The target is the TetR-like C-terminal domain-containing protein from Staphylococcus, and the binder is a 78-residue minibinder.

Target sequence: MAKSEDNEKALREILYVIDDQYTILKTLFKRSYLNIVKQTLSKKMRDNMNQENNEITIQFLSSAVVGIIVWWIEASKPCDIDTLTTELSVLLEPHSKHL

Starting binder sequence: PDEEEERLARALERALDRVDEAIKEGDPEEVVEQVKEIIREAAKEPGNPESRERAALAPFFAALYFIVFFVLPKNSDS

A model of the two together, with the target as the first chain:
Amino acid sequence: MAKSEDNEKALREILYVIDDQYTILKTLFKRSYLNIVKQTLSKKMRDNMNQENNEITIQFLSSAVVGIIVWWIEASKPCDIDTLTTELSVLLEPHSKHL
Amino acid sequence: PDEEEERLARALERALDRVDEAIKEGDPEEVVEQVKEIIREAAKEPGNPESRERAALAPFFAALYFIVFFVLPKNSDS
């Protein structure tokens, strides 16, 4: 199972589905949700990694991913899916190799 | 406001649990299909505001969880 290109393909496919539902997601999104979303993601990540204390890494990754996706939605899709997929993969890879 | 946030957190945790179970079954394509189905179901149920709000937002954030755990650790063995 070659996973590396499959993971980037999976990211692209999920972003296309988010794009397909963009109007609903943008209408329902509120900035007041950001803190609870980050806290919930961090808690879930921590529960899945209870053998390691990666708290700084967890906070960094959850904040970065939430920040980038939220920015993309709020700024009305300032770049296309291919660009977002590629840039996310490059930006996040060096900071999360140990996950 | 606190009640809405708690409902959102619970809905997000449930969506993340579904994605996490698919991840542990070990097939990235199945994870993608589960996330896509969750998002599409949220878009099809506009009737109850609480149910619609919970369903539409939770799958979006499950996708973020998938990105963190699936995109990041594989490819850089250089």

Every structure described here is a computer model, and every binding outcome is a prediction drawn from those models, not a laboratory measurement.

What happens when two positions on the binder's first helix change together, A9K/K24R? The variant ranks higher than the starting design and becomes the new baseline. Ala9 packs on the target's Ile36, and Lys9 still does, now with a longer, charged side chain. Lys24 has no steady partner on the target; Arg24 comes close to the target's Lys44, a pairing of like charges that should not help by itself. Elsewhere, the binder's Phe61 picks up Leu41 of the target. The longer reach of Lys9 may contribute, but the two edits are never separated, so neither can claim the gain.

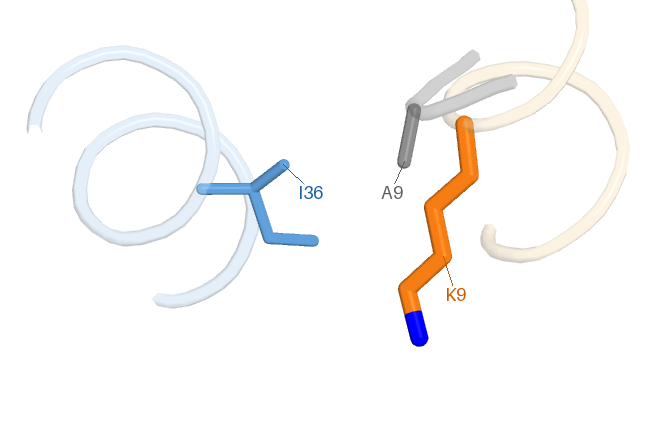
The A9K edit beside Ile36 of the target, with the old side chain in gray, the new one in orange and the target residue in blue. Each close-up shows one of several predicted models, with close polar atoms joined by dashes; the text counts only contacts that most of the models share.

Does the third helix need a large aromatic at position 61, or will a small polar residue do, as in F61T? Predicted affinity rises with threonine, and the edit joins the baseline. Phe61 packs on the target's Thr40 and Leu41, while Thr61 rests on Val37 instead. That local exchange looks like a loss of surface, so it does not explain the result. The changes nearby are more suggestive: the binder's Leu12 now reaches Ile36, and its Asp20 meets Lys44 and hydrogen-bonds to Asn48. Perhaps the smaller side chain lets the first helix settle closer.

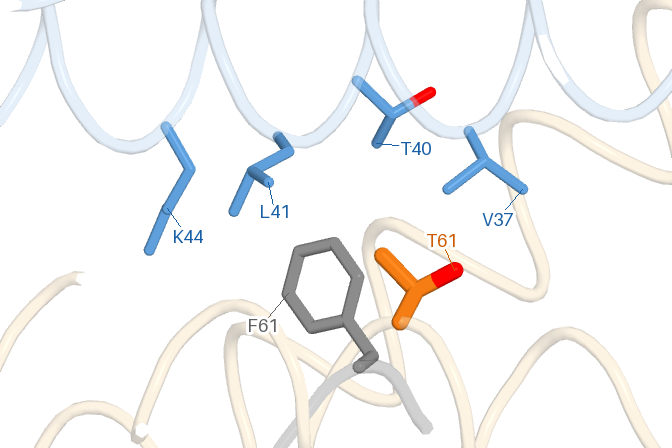
The F61T edit, shown with Val37, Thr40, Leu41 and Lys44 of the target.

With Lys9 now in place, would an aromatic ring serve better there, as in K9H? Computed binding stays level, and the baseline keeps its lysine. Lys9 makes only light contact with the target's Ile36, Gln39 and Thr40. His9 is more definite, packing on Thr40 and hydrogen-bonding to it, and the binder's Glu13 gains a salt bridge with Lys43. Against that, the binder's Arg24 loses its hydrogen bond to Asn48. The gains and the loss may simply offset each other.

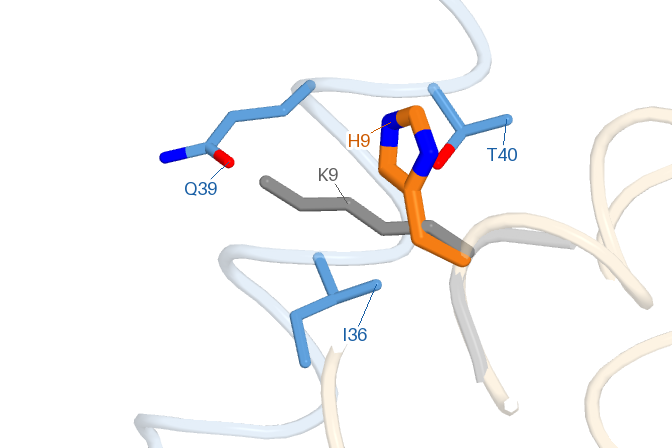
The K9H edit, shown with Ile36, Gln39 and Thr40 of the target.

Can the shape of a greasy side chain matter near the binder's tail, where L72I swaps one branched residue for another? The variant ranks level with the baseline, which is kept. Leu72, in the loop after the third helix, packs on the target's Met49; Ile72 turns to Leu61 instead. Both side chains are nonpolar and of equal size, so one hydrophobic contact probably stands in for the other.

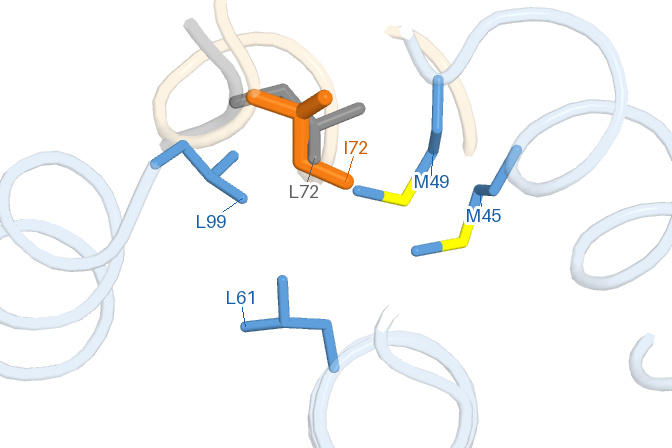
The L72I edit, shown with Met45, Met49, Leu61 and Leu99 of the target.

What if the acid at position 17, on the first helix, becomes a large aromatic, D17Y? The modelled interface deteriorates, and the edit is dropped. Asp17 forms a salt bridge with Lys44 of the target, whereas Tyr17 only grazes that lysine. Some contacts on the second helix improve, including a salt bridge from the binder's Lys36 to the target's Glu13, but Leu8 lets go of Tyr33 and Val35 lets go of Ile14. The likeliest reason for the drop is that tyrosine has no negative charge to offer the lysine.

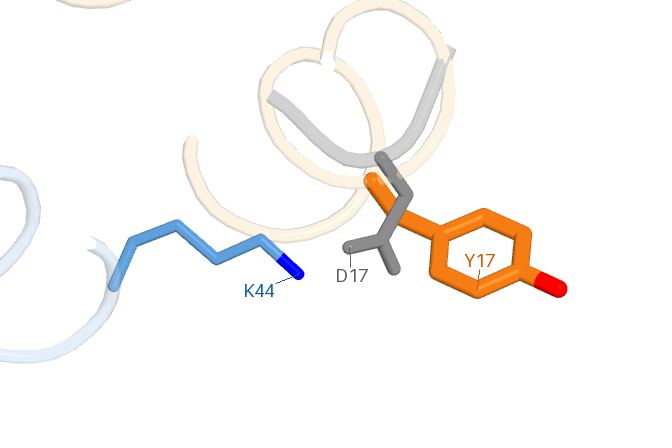
The D17Y edit, shown with Lys44 of the target.

Does proline fare any differently at the same place, as D17P? It too ranks lower, so Asp17 remains in the baseline. Pro17 has no steady contact with the target, and the salt bridge to Lys44 is gone. Nearby, Asp20 loses its contacts with Lys44 and Asn48, and Arg24 its hydrogen bond to Asn48. The missing charge is common to both failed replacements here; proline, which fits poorly inside a helix, may add a disturbance of its own.

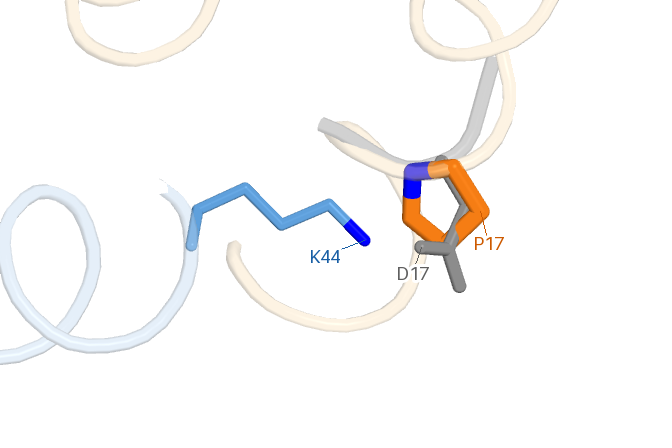
The D17P edit, shown with Lys44 of the target.

Can the binder take more bulk at two places at once, P28V on the second helix and Y65W on the third? The pair leaves predicted affinity about where it was, and neither edit is carried forward. Val28 packs on the target's Ala10 just as Pro28 does. Trp65 keeps the contacts of Tyr65 with Leu41, Lys44 and Met45, and packs on Asn48 where tyrosine hydrogen-bonds to it. The broad aromatic surface survives, which may be why losing the hydrogen bond costs so little, though the two edits are not tested apart.

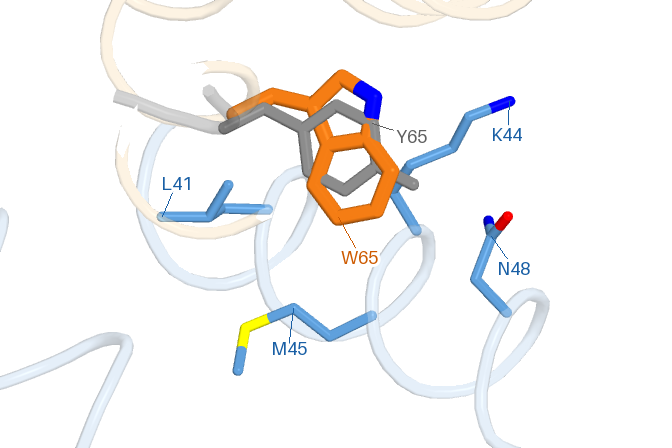
The Y65W edit, shown with Leu41, Lys44, Met45 and Asn48 of the target.

Is there something better than glutamate at position 53 on the third helix, for example histidine, E53H? Computed binding goes up, and His53 enters the baseline. Glu53 does little more than brush the target's Thr27 and Leu28. His53 packs on Leu28 and Tyr33 and also hydrogen-bonds to Tyr33. An aromatic ring that can also hydrogen-bond plausibly suits a spot lined by a leucine and a tyrosine better than a charged acid does. Some other contacts shift, with the binder's Phe70 gaining Leu92 and its Tyr65 losing Met45.

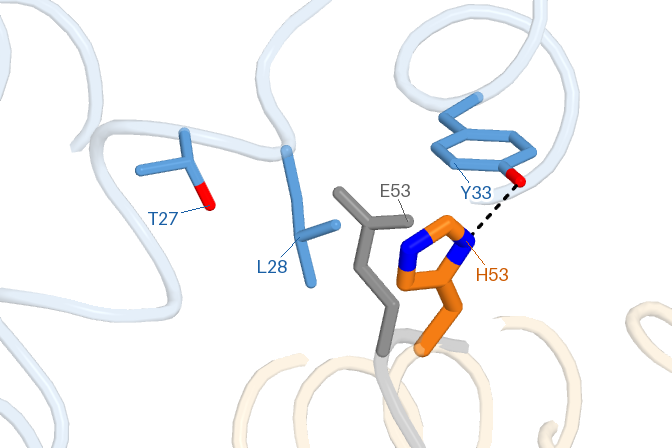
The E53H edit, shown with Thr27, Leu28 and Tyr33 of the target.

Does removing a negative charge from the second helix help, as in E29Q? The variant is on a par with the baseline, which does not change. Glu29 has no steady contact with the target, and Gln29 only skims the target's Lys9, Ala10 and Glu13. With so little touching before or after, a flat result is unsurprising.

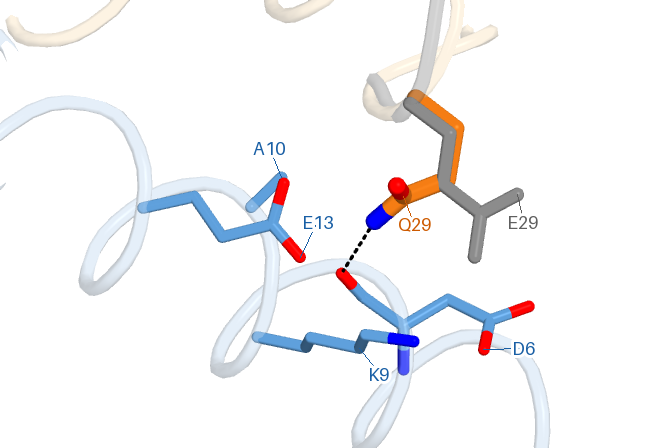
The E29Q edit, shown with Asp6, Lys9, Ala10 and Glu13 of the target.

How much does the hydroxyl of Tyr65 matter, if Y65F removes it and leaves the ring? Hardly at all, by these predictions: the variant ranks about equal, and tyrosine stays. The hydrogen bond to the target's Asn48 disappears, but Phe65 still packs on Leu41 and Lys44 and adds Met45. A little extra nonpolar contact may make up for the lost polar one.

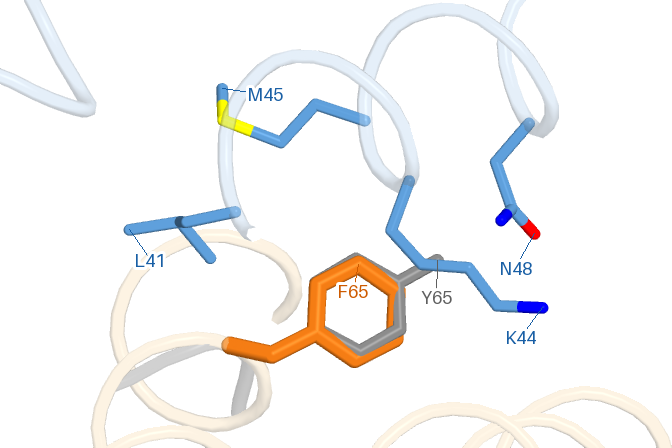
The Y65F edit, shown with Leu41, Lys44, Met45 and Asn48 of the target.

Does the same phenylalanine do better alongside a change to the binder's last residue, Y65F/S78Q? Predicted affinity holds steady, and the baseline stands. Phe65 repeats its exchange of Asn48 for Met45. Ser78 touches nothing steadily, and Gln78 barely meets the target's Met1. A loose chain end with so little contact probably has little to contribute.

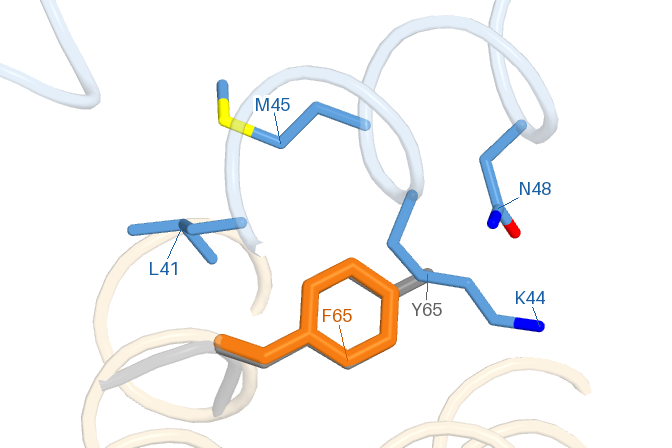
The Y65F edit in the variant that also carries S78Q, shown with Leu41, Lys44, Met45 and Asn48 of the target.

And if the partner is at the other end of the chain, P1M/Y65F? The modelled interface neither improves nor deteriorates noticeably, so nothing is adopted. Position 1 has no steady target contact as proline or as methionine. Phe65 behaves as before, giving up the hydrogen bond to Asn48 and packing on Met45, so the same trade-off probably applies.

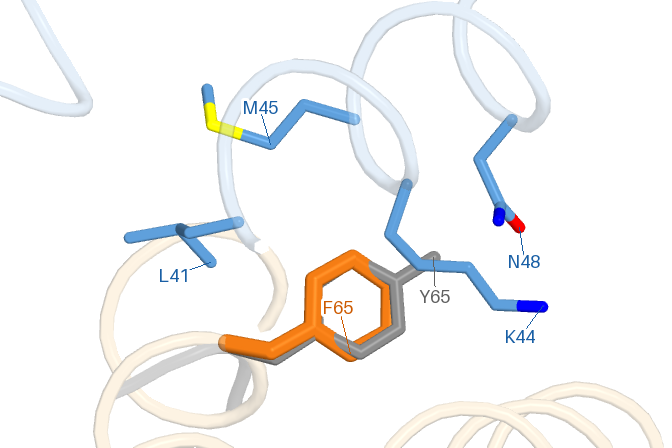
The Y65F edit in the variant that also carries P1M, shown with Leu41, Lys44, Met45 and Asn48 of the target.

Could a long, positively charged side chain at position 28 find a partner on the target, as P28R? The variant ranks lower, and Pro28 is retained. Pro28 packs on the target's Asp6 and Ala10; Arg28 gives up both for a hydrogen bond to Asn7. Contacts also vanish elsewhere, among them Val32 with Ile14 and Phe66 with Leu11. A compact nonpolar residue seems to suit the surface around Ala10 better than a long charged one.

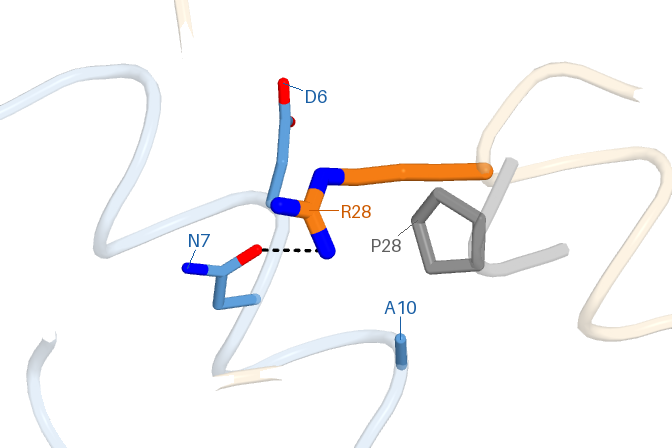
The P28R edit, shown with Asp6, Asn7 and Ala10 of the target.

Is there room for one more carbon at position 32 on the second helix, V32I? Computed binding barely moves, and valine is kept. Val32 packs on the target's Ala10, Glu13 and Ile14, while Ile32 holds the first two and loses Ile14. The added bulk brings no new contact, which may be why it brings no gain.

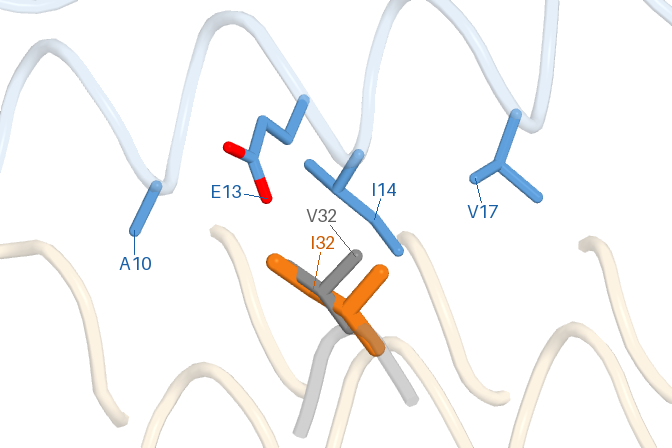
The V32I edit, shown with Ala10, Glu13, Ile14 and Val17 of the target.

What does the first residue do when P1M is made alone? It leaves the ranking essentially unchanged, and the baseline is untouched. Neither Pro1 nor Met1 has a steady contact with the target, so this end of the binder probably lies outside the interface.

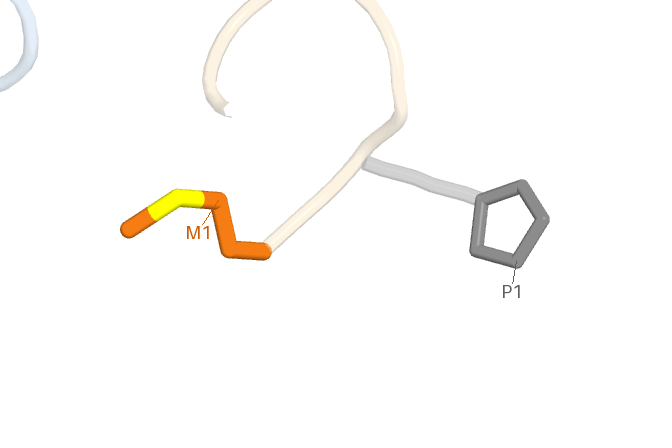
The P1M edit, with no target residue close enough to be drawn.

Can a larger side chain fill more space at position 56 on the third helix, with a stiffer tail, in A56I/K74P? The pair ranks much the same as the baseline and is not adopted. Ala56 packs on the target's Ile24; Ile56 adds Leu25 and Leu28. Position 74 has no steady contact either way. Leu57 meanwhile loses Leu28, so the new contact may partly replace an old one.

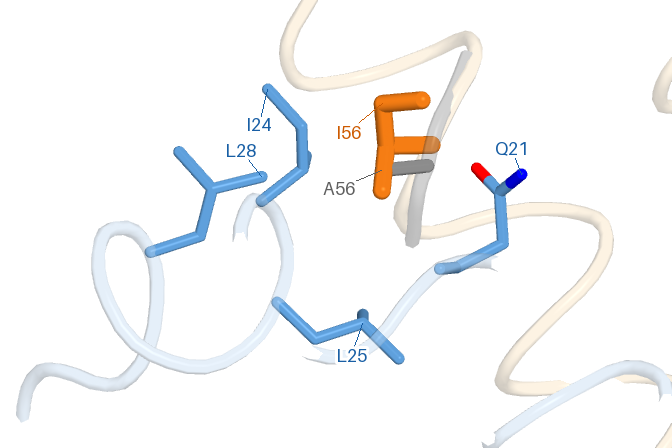
The A56I edit, shown with Gln21, Ile24, Leu25 and Leu28 of the target.

Would more hydrophobic bulk on two helices help, as E13L/L64F? Predicted affinity falls, and both edits are set aside. Glu13 lightly touches the target's Thr40 and Lys43, and Leu13 packs on Thr40 alone. Phe64 keeps Val65, Val66 and Ile69 and adds Val37 and Leu41. The contacts around Phe64 grow, so they do not explain the drop. Losing an acid near Lys43 could matter, but the pair leaves the cause open.

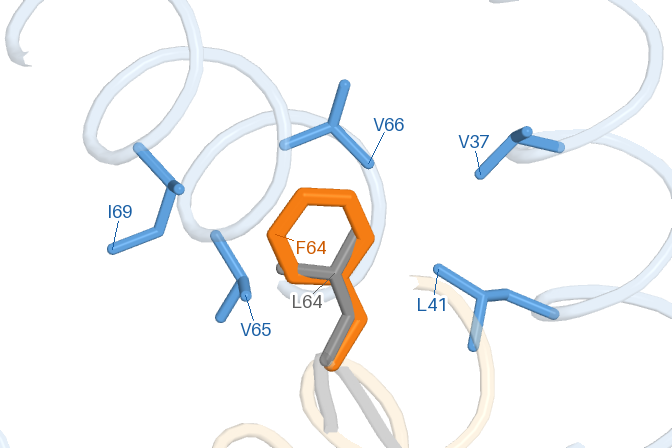
The L64F edit, shown with Val37, Leu41, Val65, Val66 and Ile69 of the target.

Finally, is the acid at position 20 as important as the one at 17, if D20V takes it away? The variant comes out about even, and Asp20 stays. Asp20 has a salt bridge with the target's Lys44 and a hydrogen bond to Asn48; Val20 merely packs on both. Tyr65 loses its own bond to Asn48 but gains Met45. Nonpolar contact may compensate for the lost polar links.

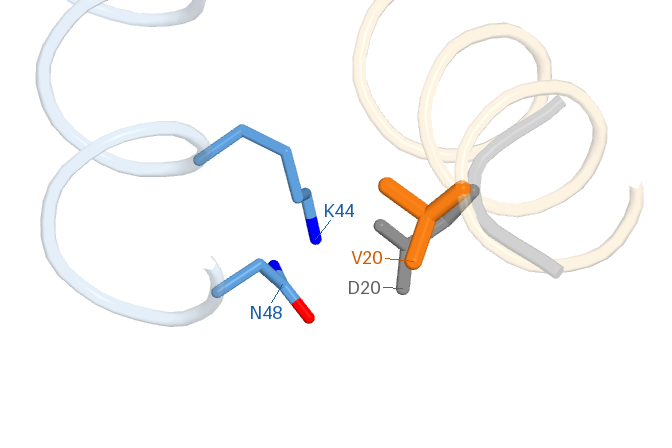
The D20V edit, shown with Lys44 and Asn48 of the target.

The overall best is therefore the baseline set by E53H, which carries A9K, K24R, F61T and E53H. It ranks far higher than the starting design, and its modelled interface is a confident one.

Final binder sequence: PDEEEERLKRALERALDRVDEAIREGDPEEVVEQVKEIIREAAKEPGNPESRHRAALAPFTAALYFIVFFVLPKNSDS

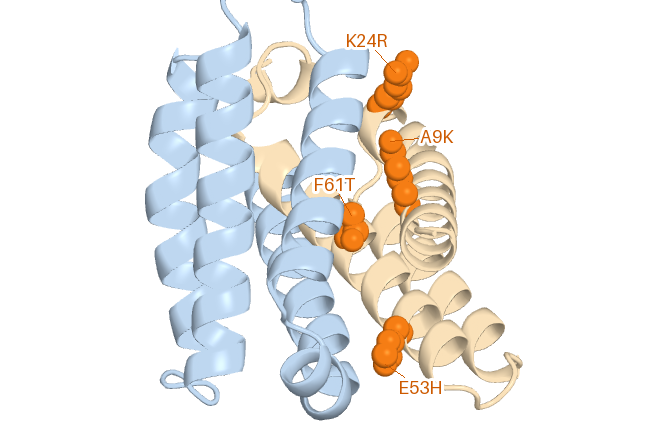
The whole final complex, with the target in pale blue, the binder in pale orange and the side chains at positions 9, 24, 53 and 61 as orange spheres.

What, then, does this target want from a binder? The predictions favor a broad hydrophobic face on the third helix, where Leu57, Phe60, Leu64, Phe66, Ile67 and Val71 pack on the target's nonpolar residues, supported by Leu8 and Leu12 on the first helix and Val32 and Val35 on the second. Bulk is not a goal in itself: threonine is preferred to phenylalanine at 61, and isoleucine gains nothing at 32.

Near the target's Lys44, position 17 wants an acid, since both uncharged replacements rank lower. Position 20 is more forgiving. Position 53 favors histidine, which can pack on Leu28 and Tyr33 and hydrogen-bond to Tyr33. Position 65 wants an aromatic ring, with or without the hydroxyl, though tryptophan is tried only alongside another edit. Position 28 suits a compact nonpolar residue and not arginine. Lysine at 9 belongs to a favorable pair, and histidine does as well there, but the share owed to K24R is unknown.

The predictions advise against giving up the charge at 17, putting a long charged side chain at 28, or combining E13L with L64F, although which of those two does the harm is unresolved. Edits at the chain ends appear to matter little.